Scientist: The target is an ASCH domain-containing protein from Bacillota: MKGLIVRLPWIDYILDGFKTWEIRGSSTKNRGKIALIQSQSGLIVGTANLIDCKPLSLSEYQRSTSLHCIENCLEAPYKNMHAWILTDAVRLQTPIPYIHPQGAVIWVNLDKHEGLSLLNAS

The starting minibinder is: DPLTRAEREVFGHLAEFARRNGLRVSDEFIRTFARRFLRRDRRKARAAGIDASDEALVRFMAEHDLGTFARYARSWNAPQ

Backbone model:
């Protein structure tokens, strides 16, 4: 299972089910159930299902506020915007500590994490 | 974009809750969350196969979503 690193407040918007489009500067081939990691917390805080990835034009980005929850959309945050499309976001009742790999900024590999069975069950 | 009737009802509940609890938030903040609650709650109700009518969703928001709203409203007012 891969963990996706997301900053506040965006991670709360995902966990509370408001934000289904995570905007990134590149595509991903990762799919299925992922862990959600709050940036700089040392904690896995939830799970979601990554179902699709689509490139976005600036006009599509500006029209999709209801999906990505970014209210100031005048400028593109990335040259090659993509929506990473998430469903079924679930907040863990108890956040799970993990060991942050040095230099990881987007993805964390959790395949050897001792709590993996709890993450897969949620 | 103008608010739907359901969004205006949710706006009213959120605004009254904010006044009662001393939460200082803008009208734009309240409109944003009225839309977010209804969109999310409609999606969840449809996925669960339960009543997703505007009347049911406004009632659900008033009973279940005010705590979530308060959490975001407090963060809005927190010192930087």
């Amino acid at each position: 299972m891969k963990g996706l690193i997301v900053r506040l407040p965006w991670i709360d918007y995902i966990l509370d089910g408001f934000k289904t489009w995570e905007i990134r500067g590149s595509s991903t081939k990762n799919r299925g159930k992922i862990a959600l990691i709050q940036s700089q917390s040392g904690l896995i805080v939830g799970t979601a299902n990554l179902i699709d990835c689509k490139p976005l034009s600036l006009s599509e980005y500006q029209r999709s506020t209801s999906l990505h929850c970014i209210e100031n959309c005048l400028e593109a945050p990335y040259k090659n915007m993509h929506a990473w499309i998430l469903t079924d976001a679930v907040r863990l009742q108890t956040p799970i500590p993990y060991i942050h790999p040095q230099g990881a900024v987007i993805w964390v590999n959790l395949d050897k994490h001792e709590g993996l069975s709890l993450l897969n069950a949620s | 974009d103008p608010l739907t009737r359901a969004e205006r009802e949710v706006f009213g509940h959120l605004a009254e809750f904010a006044r009662r609890n001393g939460l200082r938030v803008s009208d734009e903040f309240i409109r944003t969350f009225a839309r977010r609650f209804l969109r999310r709650d409609r999606r969840k109700a449809r996925a669960a196969g339960i009543d997703a009518s505007d009347e049911a969703l406004v009632r659900f928001m008033a009973e279940h979503d005010l705590g979530t709203f308060a959490r975001y409203a407090r963060s809005w007012n927190a010192p930087q």

Nothing here is measured; every structure and every effect on binding is a model's prediction.

Is the binder's R36G variant predicted to be stronger than the starting design?

Colleague: No, far weaker. R36, on the binder's second helix, lies against target Y13, F18 and C69 and forms a salt bridge with target E71. Glycine has no side chain for either job, and the variant cannot be placed reliably on the target.

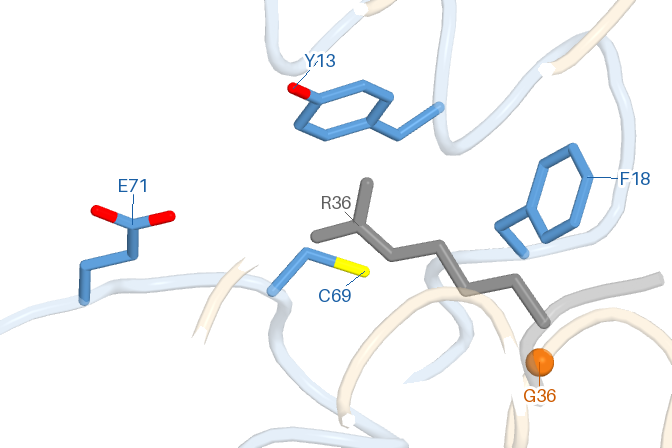
R36G beside target Y13, F18, C69 and E71, with the old side chain gray, the new residue orange and the target's residues blue. The close-ups each come from a single predicted structure, whose polar contacts are dashed; the discussion ignores those that don't recur across predictions.

Scientist: Is the binder expected to bind better with F37A?

Colleague: No, worse. F37, also on helix 2, rests against target F18, which alanine hardly reaches. The loss of contact between two aromatic rings probably explains the drop.

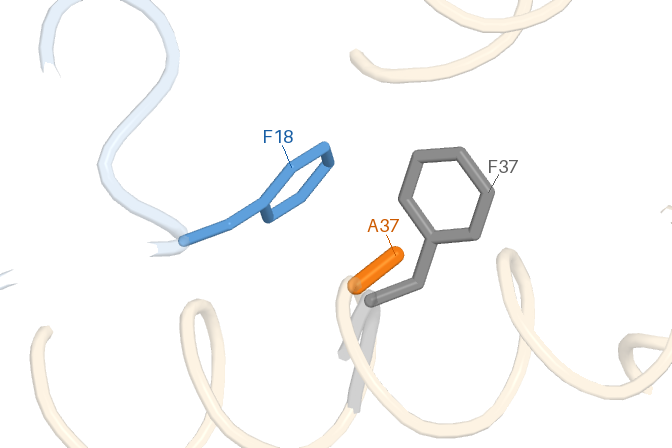
F37A shown with target F18.

Scientist: Is the R36W variant going to bind worse?

Colleague: Yes, worse in the prediction. Tryptophan meets target D16 and F18 in a different binding pose, without arginine's contacts to target Y13, C69 and E71. Bulk alone seems a poor substitute for a long, flexible side chain.

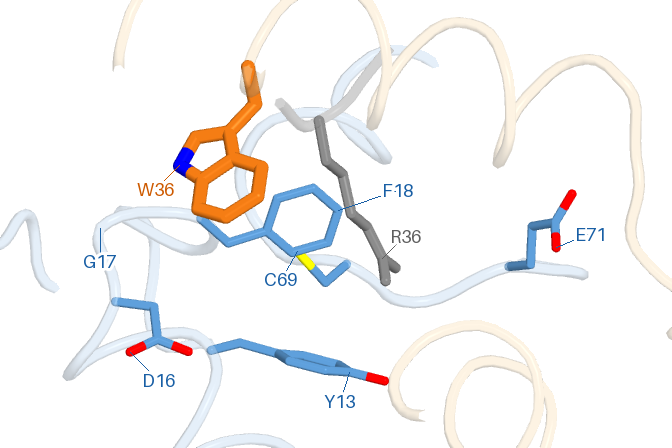
R36W among target Y13, D16, G17, F18, C69 and E71.

Scientist: Is the Y72H variant a poorer binder than the starting design?

Colleague: No, it is predicted to be better, and becomes the best design so far. On binder helix 3, Y72 lies against target D12, Y13, D16 and F18, hydrogen bonding to D16 and to the backbone of D12 and Y13. Histidine gives up the backbone bonds but keeps the D16 bond and most of the packing. Binder F33, T68 and R71 also gain packing against target Y13, D16 and R91, respectively, so the smaller ring may let its neighbors settle closer.

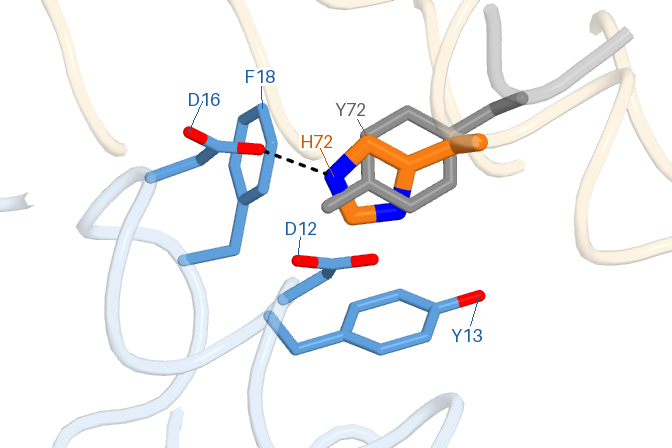
Y72H with target D12, Y13, D16 and F18.

Scientist: True or false: adding F33I would boost the predicted affinity.

Colleague: False; it falls sharply. F33 on helix 2 now touches target Y13 and F18. Isoleucine only grazes Y13, and binder T68 loses its contact with F18 too. A side chain that branches next to the backbone may lack the reach or shape for this aromatic patch.

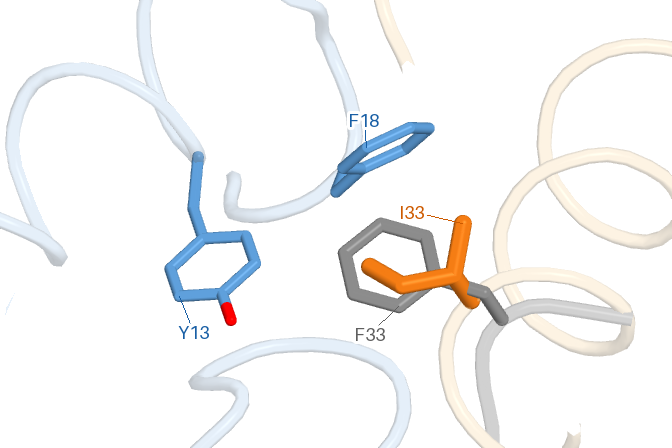
F33I beside target Y13 and F18.

Scientist: And R36M: good idea or bad idea for binding?

Colleague: Neither, really. Predicted binding holds steady. Methionine preserves the packing against target Y13, F18 and C69 but loses a hydrogen bond to Y13 and the salt bridge to target E71. Meanwhile, binder R43 gains a hydrogen bond to the backbone of target S66. That may compensate, or packing may be much of arginine's contribution. R36 stays.

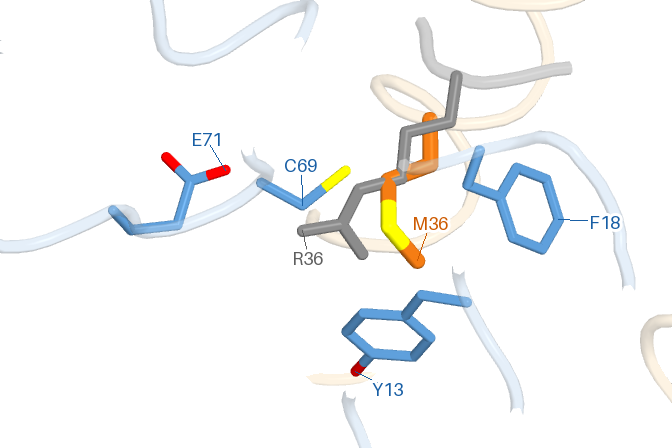
R36M with target Y13, F18, C69 and E71.

Scientist: Is the F33M variant a stronger binder than the best design so far?

Colleague: Yes, stronger as modelled, so F33M is carried forward with Y72H. Methionine keeps the contact with target F18 and drops the one with target Y13, which does not by itself explain a gain. Its flexible, unbranched chain may fit beside F18 more comfortably than either a rigid ring or isoleucine.

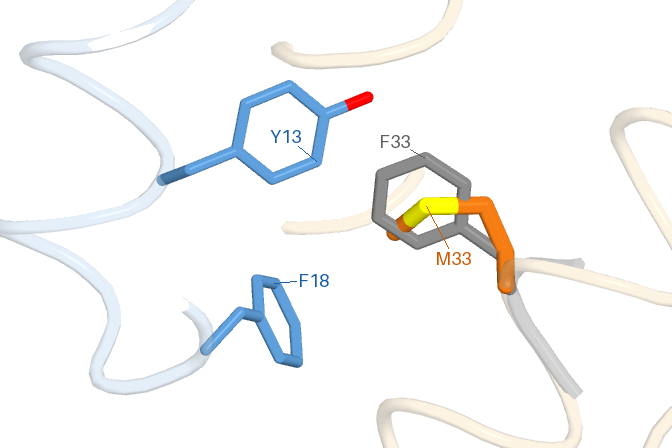
F33M next to target Y13 and F18.

Scientist: Does the binder bind better with A70E?

Colleague: No, the prediction is about the same. Neither alanine nor glutamate at this helix 3 position makes a lasting contact with the target, so the new charge apparently has no partner there. The edit is not kept.

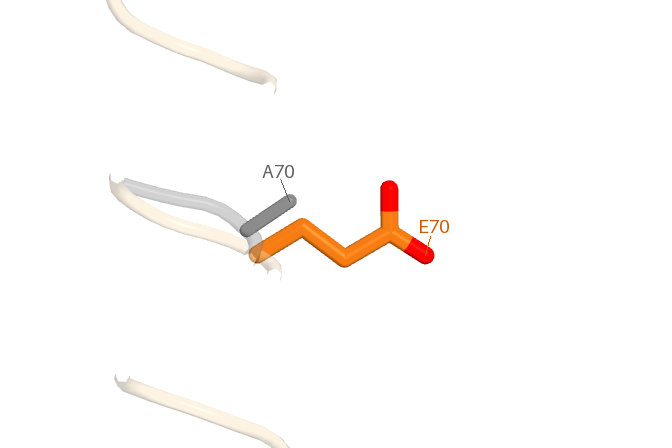
A70E, with no target residue near enough to draw.

Scientist: Is the R40P/R71M variant going to bind worse?

Colleague: Yes, it is predicted to be far worse, and no dependable pose emerges. R40 on helix 2 hydrogen bonds to the backbone of target D16 and lies against target G17 and F18. R71 on helix 3 forms a salt bridge with D16 and touches target D12 and R91. Proline tends to disrupt helices, and methionine cannot form a salt bridge, so either edit or both could be responsible.

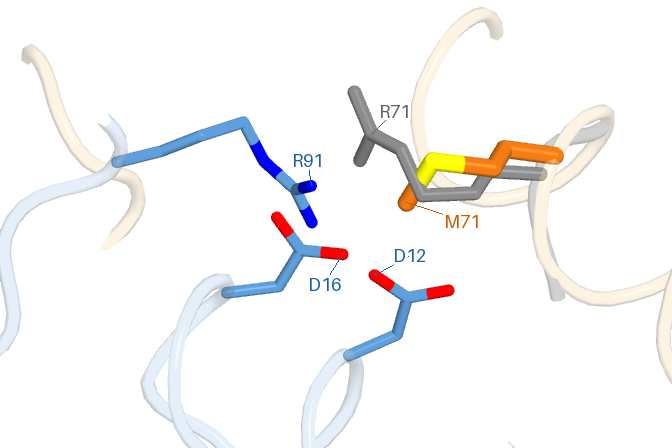
R71M near target D12, D16 and R91, with the variant laid onto the earlier design's pose.

Scientist: Is the M61V/P79R variant a poorer binder than the best design so far?

Colleague: No, it is computed to be better, and both edits are kept. Both sit on helix 3. Position 61 has no consistent target contact before or after, whereas R79 reaches target P9, which the binder's proline did not steadily touch. That added contact is a plausible reason, but an indirect contribution from V61 cannot be excluded.

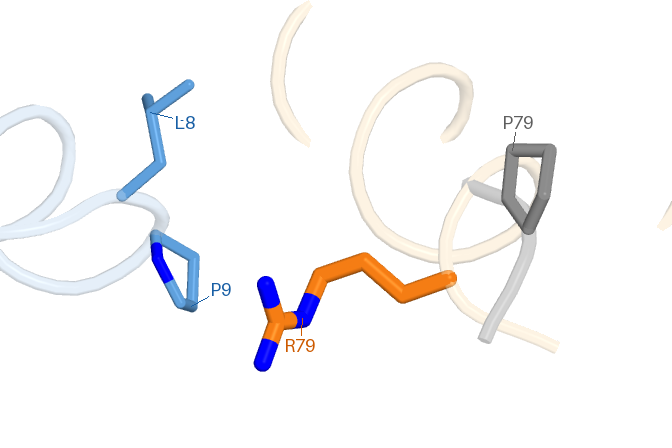
P79R beside target L8 and P9.

Scientist: True or false: F37A would boost affinity in this updated design.

Colleague: False; predicted affinity drops steeply. The edit removes the ring that rests on target F18, and this time the binder has no convincing placement. The edits carried forward do not seem to make that ring dispensable.

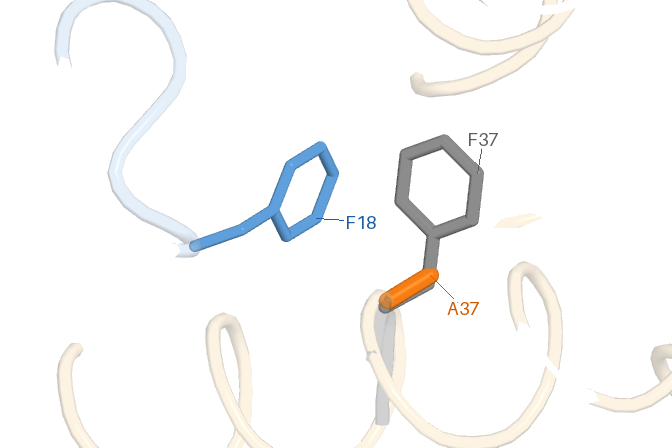
F37A near target F18, with the variant superimposed on the earlier design's pose.

Scientist: What about F29N/R79A: good idea or bad idea?

Colleague: Bad idea by the prediction; binding drops. F29 on helix 2 only brushes target Y13, and asparagine makes no regular contact. A79 touches target L8 in place of P9. Binder S75 gains a hydrogen bond to target D12, and binder W76 meets P9 and hydrogen bonds to Y13, yet these apparently fail to compensate. The loss cannot be assigned to either edit alone.

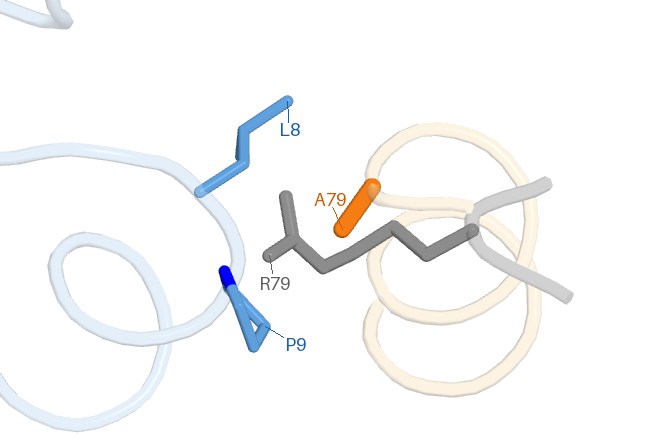
R79A with target L8 and P9, the old binder laid onto the new pose.

Scientist: Is the R79L variant stronger than the best design so far?

Colleague: No, equivalent as modelled. Leucine sits against target P9 just as arginine does, suggesting that this spot needs a side chain long enough to reach it more than it needs a charge. R79 stays.

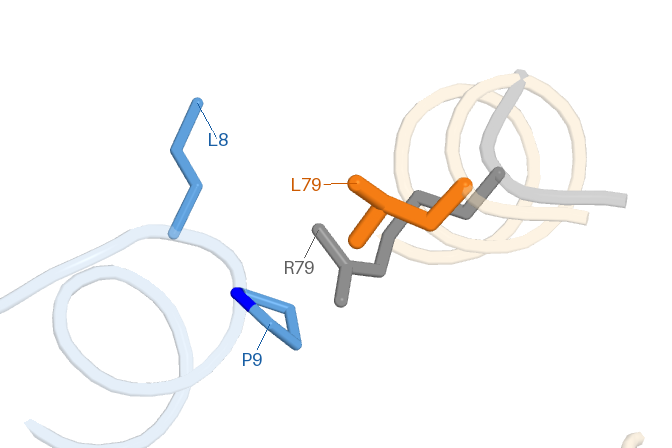
R79L next to target L8 and P9.

Scientist: Does the binder bind better with R36M/R79P?

Colleague: No, it is expected to bind far worse. M36 still lies against target Y13, F18 and C69, but loses the salt bridge to target E71 and the hydrogen bonds to Y13 and the C69 backbone. Binder P79 loses the contact with target P9. R36M alone is neutral in an earlier design, which casts suspicion on the proline, but arginine lacks the C69 bond in that design, so both edits may matter here.

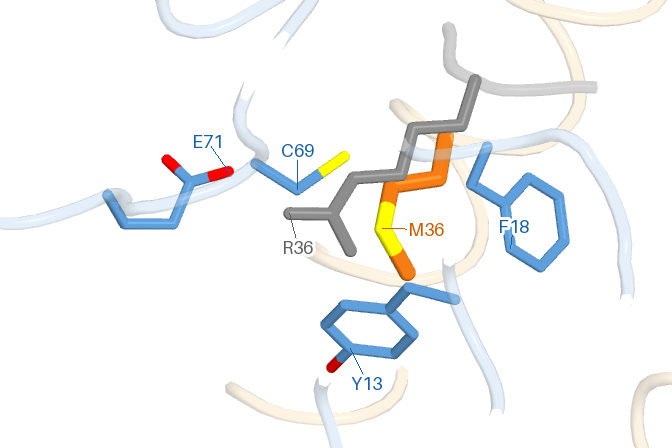
R36M among target Y13, F18, C69 and E71.

Scientist: Is the R71Y variant going to bind worse?

Colleague: Yes, much worse in the prediction, with no trustworthy pose. Binder R71 pairs with target D16 and touches target D12 and R91, despite sharing R91's positive charge. Tyrosine removes that possible repulsion, but also the salt bridge, which may matter more.

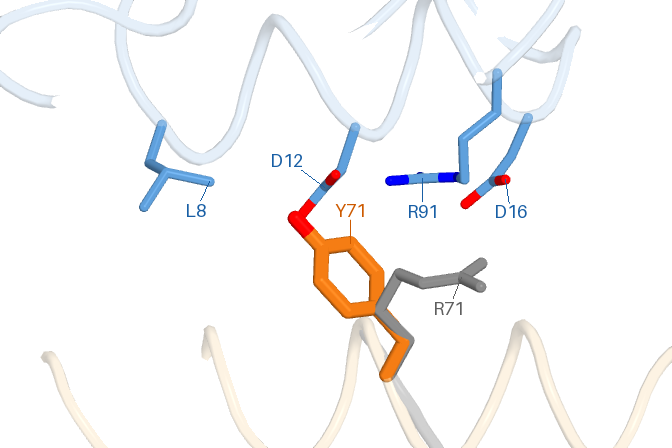
R71Y near target L8, D12, D16 and R91, with the variant laid onto the earlier design's pose.

Scientist: Is the R71K variant a poorer binder than the best design so far?

Colleague: Yes, it is predicted to be far poorer. Lysine keeps the positive charge, yet its placement is too uncertain to read contacts from. Charge alone therefore seems insufficient; arginine's longer reach and flat, forked tip may be needed to pair with target D16 while lying against target D12 and R91.

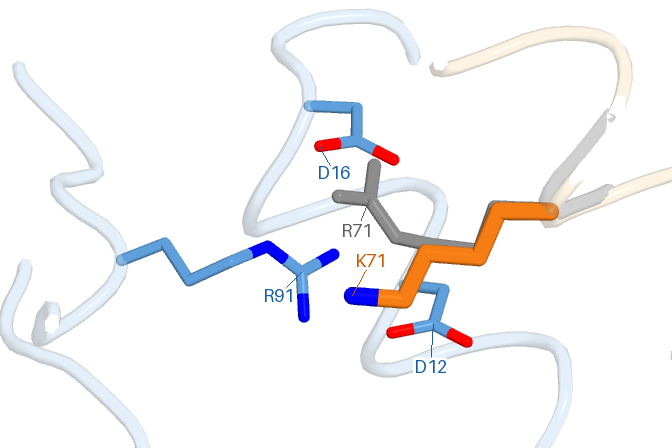
R71K near target D12, D16 and R91, with the variant superimposed on the earlier design's pose.

Scientist: True or false: R71L would boost the binder's affinity.

Colleague: False; computed affinity falls a long way, again without a reliable pose. Leucine is shorter and nonpolar, so it probably offers little to the acidic target residues D12 and D16 that arginine contacts.

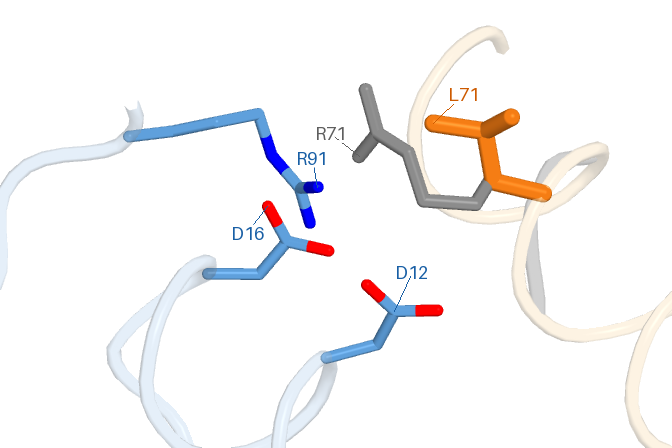
R71L near target D12, D16 and R91, with the variant placed in the earlier design's pose.

Scientist: Which design ranks best overall?

Colleague: The one carrying F33M/M61V/Y72H/P79R. It is predicted to bind far better than the start, and its interface is modelled with confidence. Its sequence is: DPLTRAEREVFGHLAEFARRNGLRVSDEFIRTMARRFLRRDRRKARAAGIDASDEALVRFVAEHDLGTFARHARSWNARQ

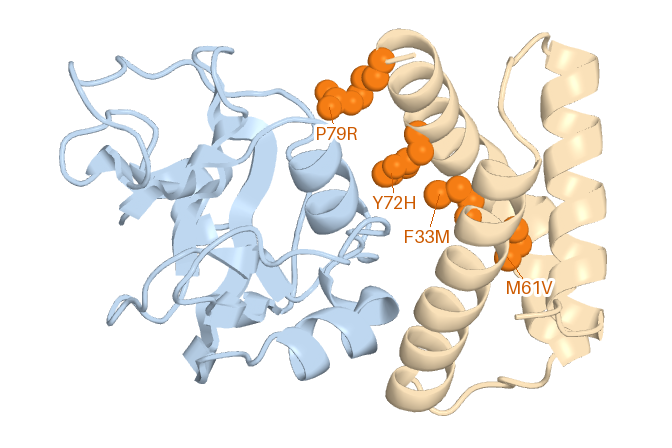
The whole final complex, with the target pale blue, the binder pale orange and the side chains that differ from the start as orange spheres.

Scientist: So what does this target want from a binder?

Colleague: The predictions favor two helices that cover target F18 and Y13 and supply polar partners for target D16. On binder helix 2, they favor an aromatic ring at 37, flexible methionine at 33, and a long side chain at 36, where arginine also pairs with target E71 and methionine matches it in one design. Binder R40 bonds to the D16 backbone, though no variant isolates its contribution.

On helix 3, they favor arginine specifically at 71 and histidine over tyrosine at 72, both engaging target D16. At 79, arginine and leucine both reach target P9 and fare alike.

They argue against alanine at binder position 37, isoleucine at 33, glycine or tryptophan at 36, and replacing R71, even with lysine. Proline at 40 or 79 also looks risky, though that evidence comes only from paired edits.